The target is a serine hydrolase from a Pseudonocardiales bacterium.

Target sequence: MHAVLPNARDGFEVFDLQTGTVLTSRHADRQFAAMSVVKLLIALDALARNNWVTPDGDTLITPQDMVTVYRYLTDQVPGPDRDLLLGALADAPRIASDGFKQYFGIPDGLPHTTWAIKQGWGTSGSQAVMESTGLVGSDLRQLQPRGRSVSHVIHLTP

Starting minibinder sequence: SVYRKVAKILYKFLFGDDDDDDDETIEEIEDVLDNNPDLPESIQDFLRLYLKILKERKERRERRQ

The two are predicted to dock like this:
């Protein structure tokens, strides 16, 4: 229910990596400014090739795009590179270097799960943007970089 | 180890502030690249991309003056 925020736009997609199915989605093809989530895209693209044109925070992405990015990370990125990225994402700081409390969305809603996340926040034009993207495991002992995970990509404008 | 340095640089790329000292980070990346030619190509390509980004950001700051 978003009646409390009548001017807000949102979108999300949750994808089950084990079954290969979308568990739930809302406006998964809606475009939002990537903000600092674009840095994950840059890192992944650099690991795959040499001639990338650098996108920026105003680059438009969708919740479905971010699910695709995390599926690529788990399924296609070679083990050493994947381990470096997953390690960094699992160690995302609670307080960002600019002082922003970045544990919203996935960390806030799923505080007792294993996650690897890249958050985004900022202002695009006149709109505030908050984005929570990542991989979520249902059991810490069974979480595998290439194994079973529930991806939860939340792309919201408050 | 060199992989610890790479991990720190990657972490700074993903989660660092835009106001970080770009000169220090540029020097760290150049040192890793110069001293570790046996790093996997994918890691070297990431480091070169980040280096390009930082140098371009530094040039833009200097032009504003």
């Amino acid at each position: 229910m978003h009646a409390v925020l009548p001017n807000a736009r949102d979108g999300f997609e949750v994808f089950d990596l084990q079954t290969g199915t979308v568990l739930t989605s809302r406006h998964a093809d809606r475009q939002f400014a990537a903000m600092s989530v674009v840095k994950l895209l840059i890192a992944l693209d650099a690991l795959a090739r040499n001639n990338w044109v650098t996108p920026d925070g105003d680059t438009l992405i969708t919740p479905q795009d971010m699910v695709t990015v995390y599926r690529y990370l788990t399924d296609q990125v070679p083990g050493p590179d994947r381990d470096l990225l997953l390690g960094a994402l699992a160690d995302a700081p609670r307080i960002a270097s600019d002082g922003f409390k970045q544990y919203f969305g996935i960390p806030d809603g799923l505080p007792h799960t294993t996650w690897a996340i890249k958050q985004g926040w900022g202002t695009s034009g006149s709109q505030a943007v908050m984005e929570s993207t990542g991989l979520v495991g249902s059991d810490l002992r069974q979480l595998q970089p290439r194994g079973r995970s529930v991806s939860h990509v939340i792309h919201l404008t408050p | 180890s060199v992989y610890r340095k790479v991990a720190k640089i990657l972490y700074k790329f993903l989660f660092g502030d835009d106001d970080d000292d770009d000169d220090e980070t540029i020097e760290e990346i150049e040192d890793v690249l110069d001293n570790n030619p046996d790093l996997p190509e994918s890691i070297q390509d990431f480091l070169r991309l980040y280096l390009k980004i930082l140098k371009e950001r530094k040039e833009r700051r200097e032009r504003r003056q």

All structures are computed, and every outcome reflects a prediction of interface quality rather than a measurement.

The first trial makes the mutation Y11K in helix 1 of the binder, where Tyr11 lies against target Ala88 and Asp91 and hydrogen bonds to the Asp91 backbone. The result is a predicted gain, and this design becomes the reference, the running best on which trials are built and against which they are judged. Lys11 touches both residues and forms a salt bridge with Asp91, so complementary charge is the likely benefit.

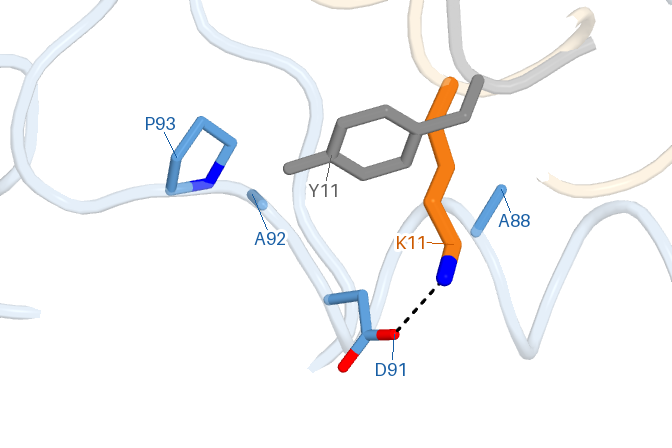
Y11K near target Ala88 and Asp91, with the old side chain in gray, the new one in orange and target residues in blue. Here and below, any dashes link polar atoms that lie close in one sampled model; the text goes by what most predictions agree on, which may be fewer bonds.

Trial 2, K11H+F15I, replaces that lysine along with binder Phe15, which rests against target Ala88, Leu89, Ala92 and Pro93. The pair comes out far behind in the prediction and is dropped. The binder cannot be placed reliably, so its new contacts are unknown. A mostly neutral histidine may forfeit the salt bridge, and branched isoleucine may fit poorly where a flat ring sat.

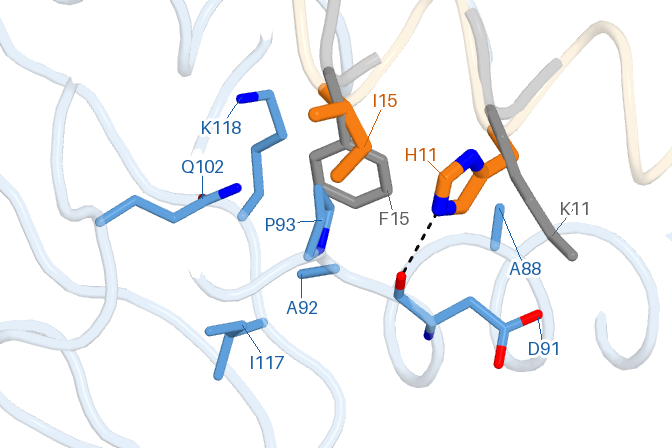
K11H+F15I with target Ala88, Asp91, Ala92 and Pro93.

In trial 3, F15M+D45E changes the same phenylalanine and binder Asp45, a helix 3 residue that forms a salt bridge with target Arg49. A predicted loss leaves the reference in place. The modelled arrangement is uncertain. Both new side chains are more flexible than the old, which could loosen either contact.

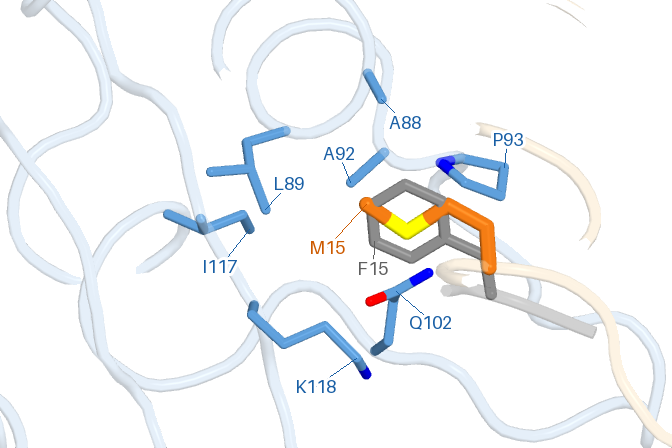
F15M among target Ala88, Leu89, Ala92 and Pro93.

Trial 4, K11E, reverses the charge of the binder residue paired with target Asp91. It comes out behind in the prediction and is set aside. No dependable complex emerges, but an acid facing another acid would be expected to turn attraction into repulsion.

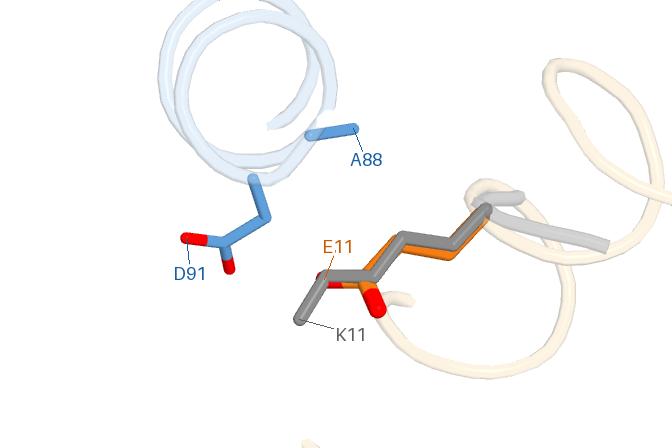
K11E beside target Ala88 and Asp91.

Trial 5 places G16P in the loop after helix 1, where the backbone of binder Gly16 hydrogen bonds to target Lys39. The predicted loss is large, and glycine stays. The binder's position is unresolved. Proline lacks a backbone NH and restricts the chain, so it probably disfavors a loop shape that glycine allows.

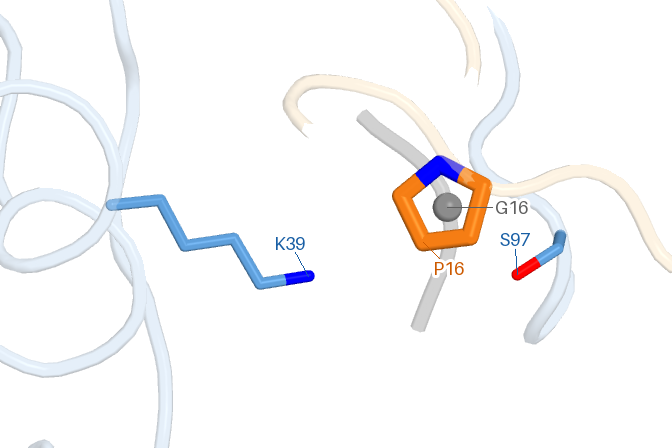
G16P with target Lys39 and Ser97.

Trial 6, F15I+D17L, removes the binder's ring from the patch around target Ala92 and replaces binder Asp17, whose backbone hydrogen bonds to target Ser97. This design falls far behind in the prediction and is discarded, with no trustworthy contacts to examine. It shares F15I with trial 2, which casts suspicion on isoleucine, although a second mutation could explain each result.

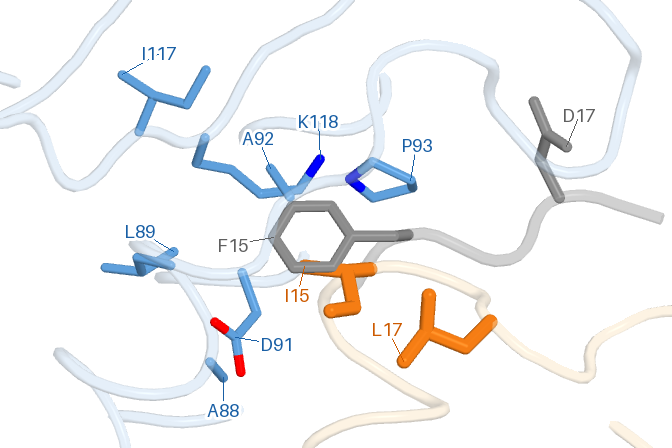
F15I+D17L with target Ala88, Leu89, Ala92 and Pro93.

Trial 7 makes L49V in helix 3, where binder Leu49 touches target Ile42. It brings a large predicted gain and becomes the reference. Val49 sits against target Ala46 instead. The shorter hydrophobic side chain may let the helix settle more comfortably on the target, though the exchange of contacts hardly explains the size of the effect.

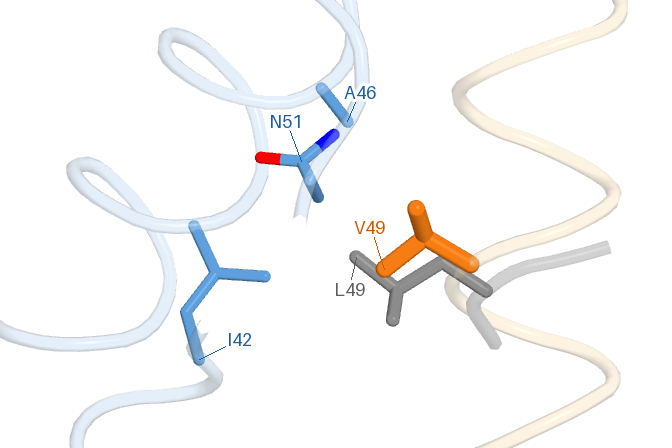
L49V near target Ile42, Ala46 and Asn51.

In trial 8, E41D shortens binder Glu41, a helix 3 residue with no consistent partner on the target. The prediction is essentially unchanged, and the reference stands. Asp41 forms a salt bridge with target Arg49, perhaps too exposed to water to add much.

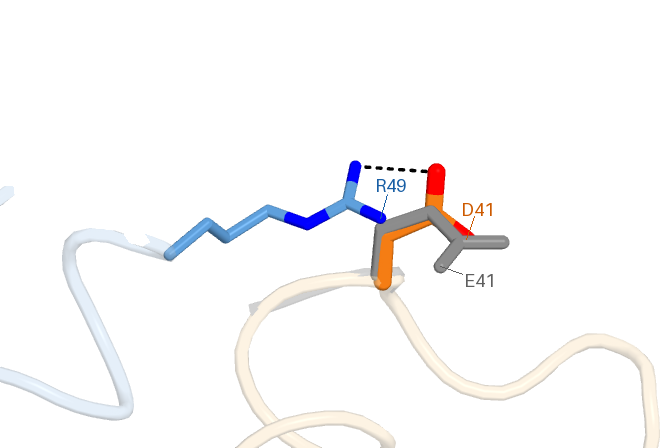
E41D beside target Arg49.

Trial 9 is D17H+S42V. Binder Asp17 touches target Ser97 and bonds to it through the backbone, while binder Ser42 lies against target Leu47 and hydrogen bonds to target Asp81. The outcome is a large predicted loss, and neither mutation is kept. The complex is too uncertain to interpret. Valine has no hydroxyl to offer Asp81, and histidine may disturb the loop, but their shares cannot be separated.

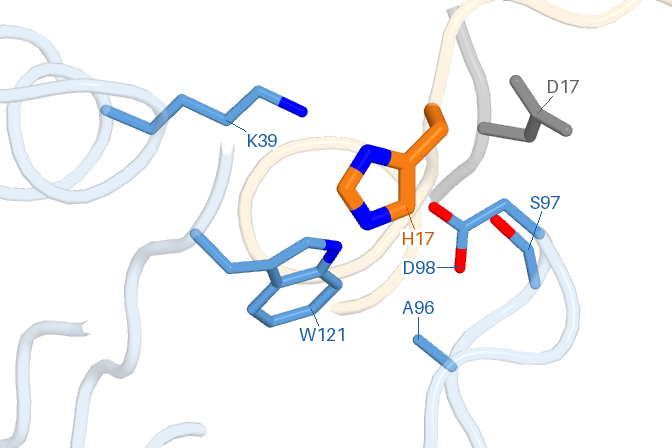
D17H near target Lys39, Ser97 and Asp98.

Trial 10, F15K+D18L, alters binder Phe15 at its nonpolar patch and binder Asp18, a loop residue with no lasting target contact. It comes out far behind in the prediction and is dropped. No reliable placement is found. Putting a charge among nonpolar side chains is a plausible cause, although D18L may contribute.

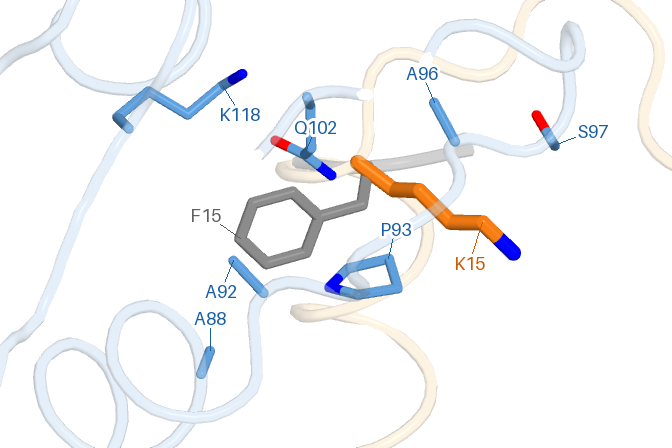
F15K with target Ala88, Ala92, Pro93 and Lys118.

Trial 11 introduces E30K in helix 2, where binder Glu30 makes no regular contact with the target. The design is level in the prediction and is not retained. Lys30 also finds no partner, which probably explains why the charge reversal matters little.

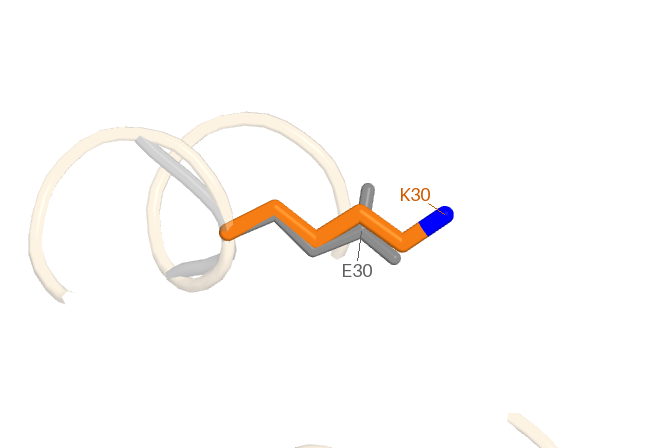
E30K, with no target residue near enough to be drawn.

In trial 12, K52R replaces binder Lys52 in helix 3, another residue without a stable target contact. There is no appreciable predicted change, so lysine remains. Arg52 only grazes target Thr54, apparently too lightly to matter.

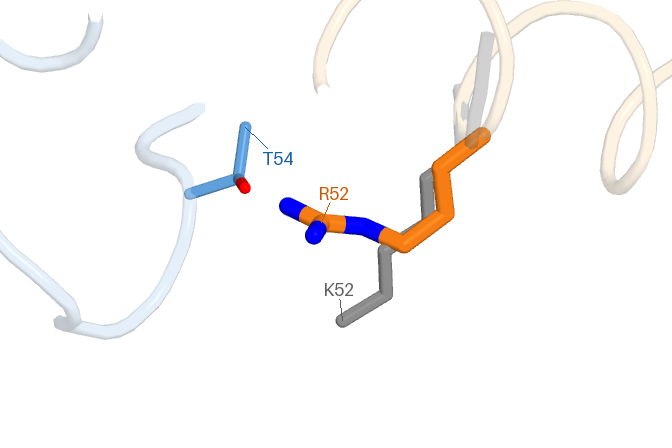
K52R near target Thr54.

Trial 13 makes F15H alone, at the binder ring that touches target Ala88, Leu89, Ala92 and Pro93. It roughly ties with the reference in the prediction and is not adopted. His15 keeps the Ala92 and Pro93 contacts and hydrogen bonds to the Ala88 backbone. Binder Leu14 now reaches target Leu89 and Lys118, while binder Lys11 leaves Ala88. The new bond and shifted packing may offset what the smaller ring gives up.

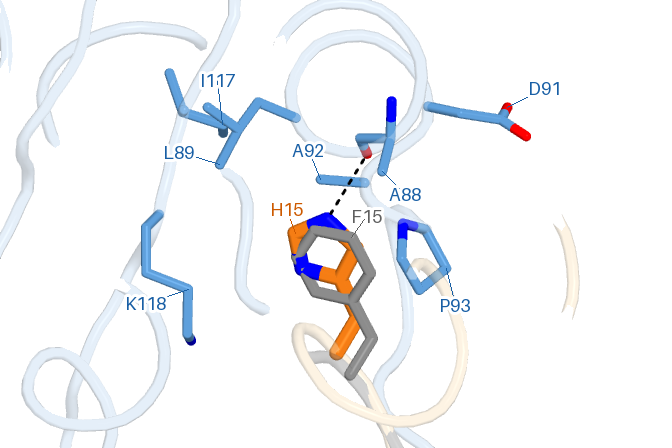
F15H among target Ala88, Leu89, Ala92 and Pro93.

Trial 14, F15H+D45N, combines that mutation with one at binder Asp45, which in the current reference only brushes target Ala46. The pair comes out ahead in the prediction and becomes the reference. The changes around His15 recur, and Asn45 hydrogen bonds to the Ala46 backbone and lies against target Arg49. Since F15H alone is neutral, D45N appears to make the difference, by itself or together with His15. Its amide can donate a hydrogen bond to a backbone carbonyl, which a charged aspartate or glutamate cannot.

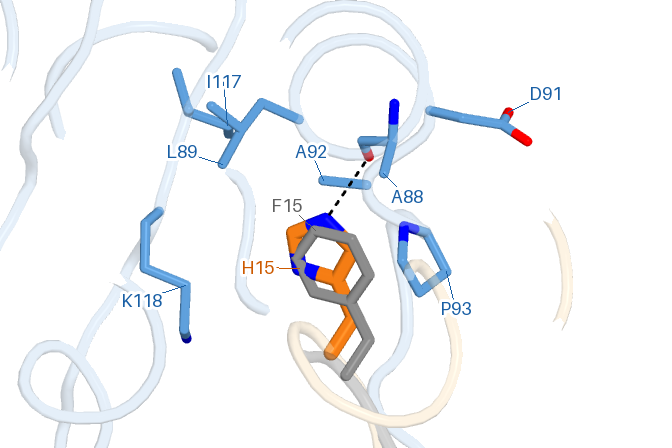
The F15H mutation of F15H+D45N, with target Ala88, Ala92 and Pro93.

Trial 15 makes F13L in helix 1, where binder Phe13 rests on target Lys39, Ile42 and Ala43. The result is a predicted loss, and phenylalanine is retained. Leu13 no longer reaches Ile42. Although binder Leu14 picks up target Leu40, binder Ile43 loses target Leu84 and binder Phe46 loses target Ala43. The larger ring therefore seems both to fill its own site and to support the seating of helix 3.

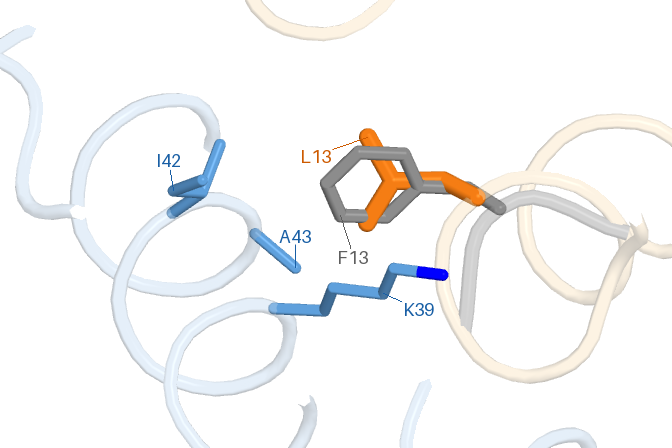
F13L against target Lys39, Ile42 and Ala43.

In trial 16, D18T changes binder Asp18, which has no persistent target partner. The prediction stays about even, and the reference is kept. Thr18 touches target Ser97, but binder Asp17 loses packing and a hydrogen bond there. The backbone of binder Gly16 switches from target Lys39 to Ser97, that of binder Phe13 bonds to Lys39, and binder Asn45 bonds to target Asn51. These exchanges appear to cancel.

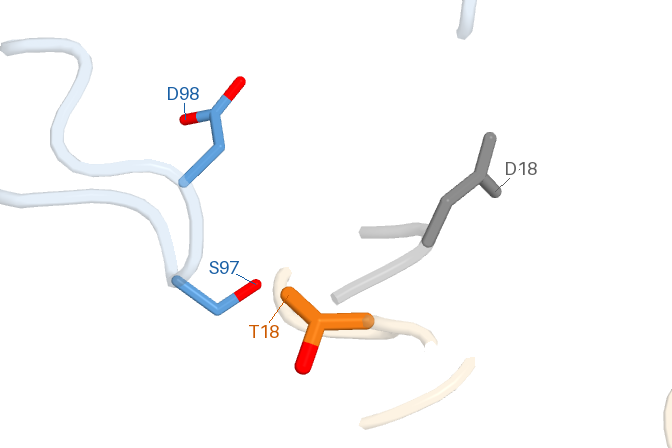
D18T near target Ser97 and Asp98.

Trial 17, Y3G, removes the side chain of binder Tyr3, which lies on target Leu84 from the start of helix 1. The predicted effect is neutral, and the mutation is not carried forward. Neither Gly3 nor binder Ile43 keeps contact with Leu84, suggesting that these two contacts are dispensable.

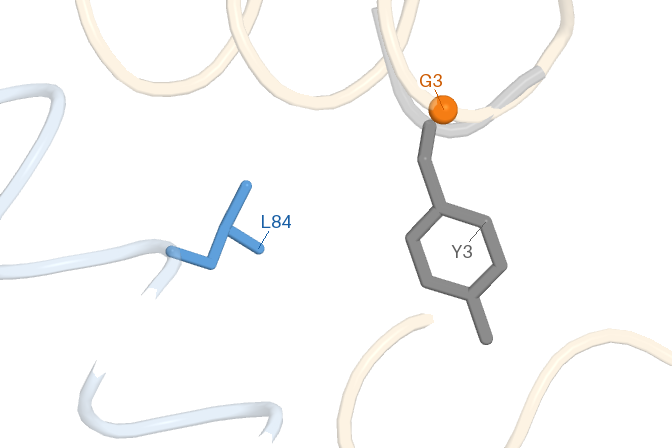
Y3G beside target Leu84.

Trial 18 repeats E41D on the reference containing His15 and Asn45, where binder Glu41 still lacks a regular partner. The two designs are about equal in the prediction, so Glu41 stays. As in trial 8, Asp41 forms a salt bridge with target Arg49 that seems to add little.

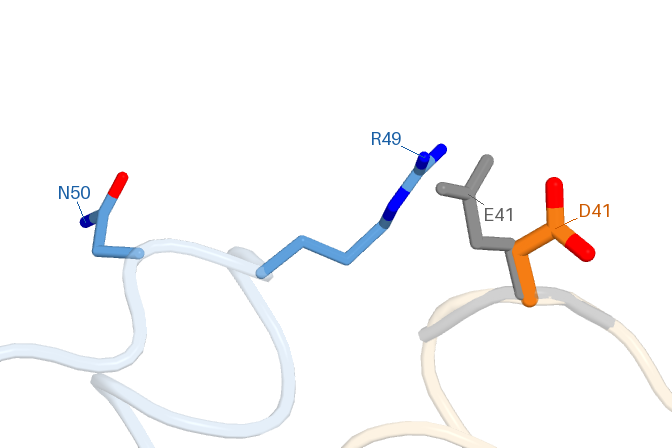
E41D with target Arg49 and Asn50.

The best design overall is that of trial 14, carrying Y11K+F15H+D45N+L49V. It comes out far ahead of the starting design in the prediction, and its interface is modelled with confidence.

Final sequence: SVYRKVAKILKKFLHGDDDDDDDETIEEIEDVLDNNPDLPESIQNFLRVYLKILKERKERRERRQ

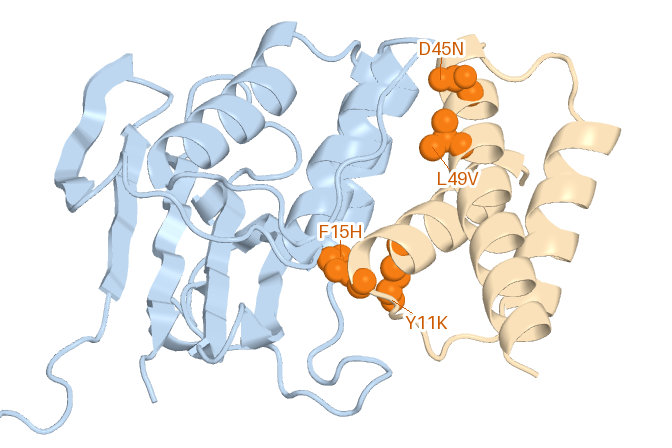
The final complex, with the target in pale blue, the binder in pale orange and the side chains of Y11K+F15H+D45N+L49V as orange spheres.

Against this target, the predictions favor hydrophobic contacts from two helices, supported by well-placed polar groups. In binder helix 1, they favor a positive charge at position 11 facing target Asp91, a large aromatic side chain at 13 over target Ile42 and Ala43, and a flat ring, phenylalanine or histidine, at 15 beside target Ala92 and Pro93. In helix 3, they favor a small hydrophobic residue at 49 and, at least alongside His15, an amide at 45, both meeting target Ala46. Binder Leu10, Leu14 and Phe46 supply further modelled packing but are untested.

The predictions argue against an acid at binder position 11, leucine at 13 and proline in place of Gly16. Less certainly, because the evidence comes from paired mutations, they discourage side chains without a ring at 15 and favor keeping Asp17 near target Ser97 and Ser42 near target Asp81. The mutations tried at binder positions 3, 30, 41 and 52, and threonine at 18, offer little predicted benefit, even when they add a contact.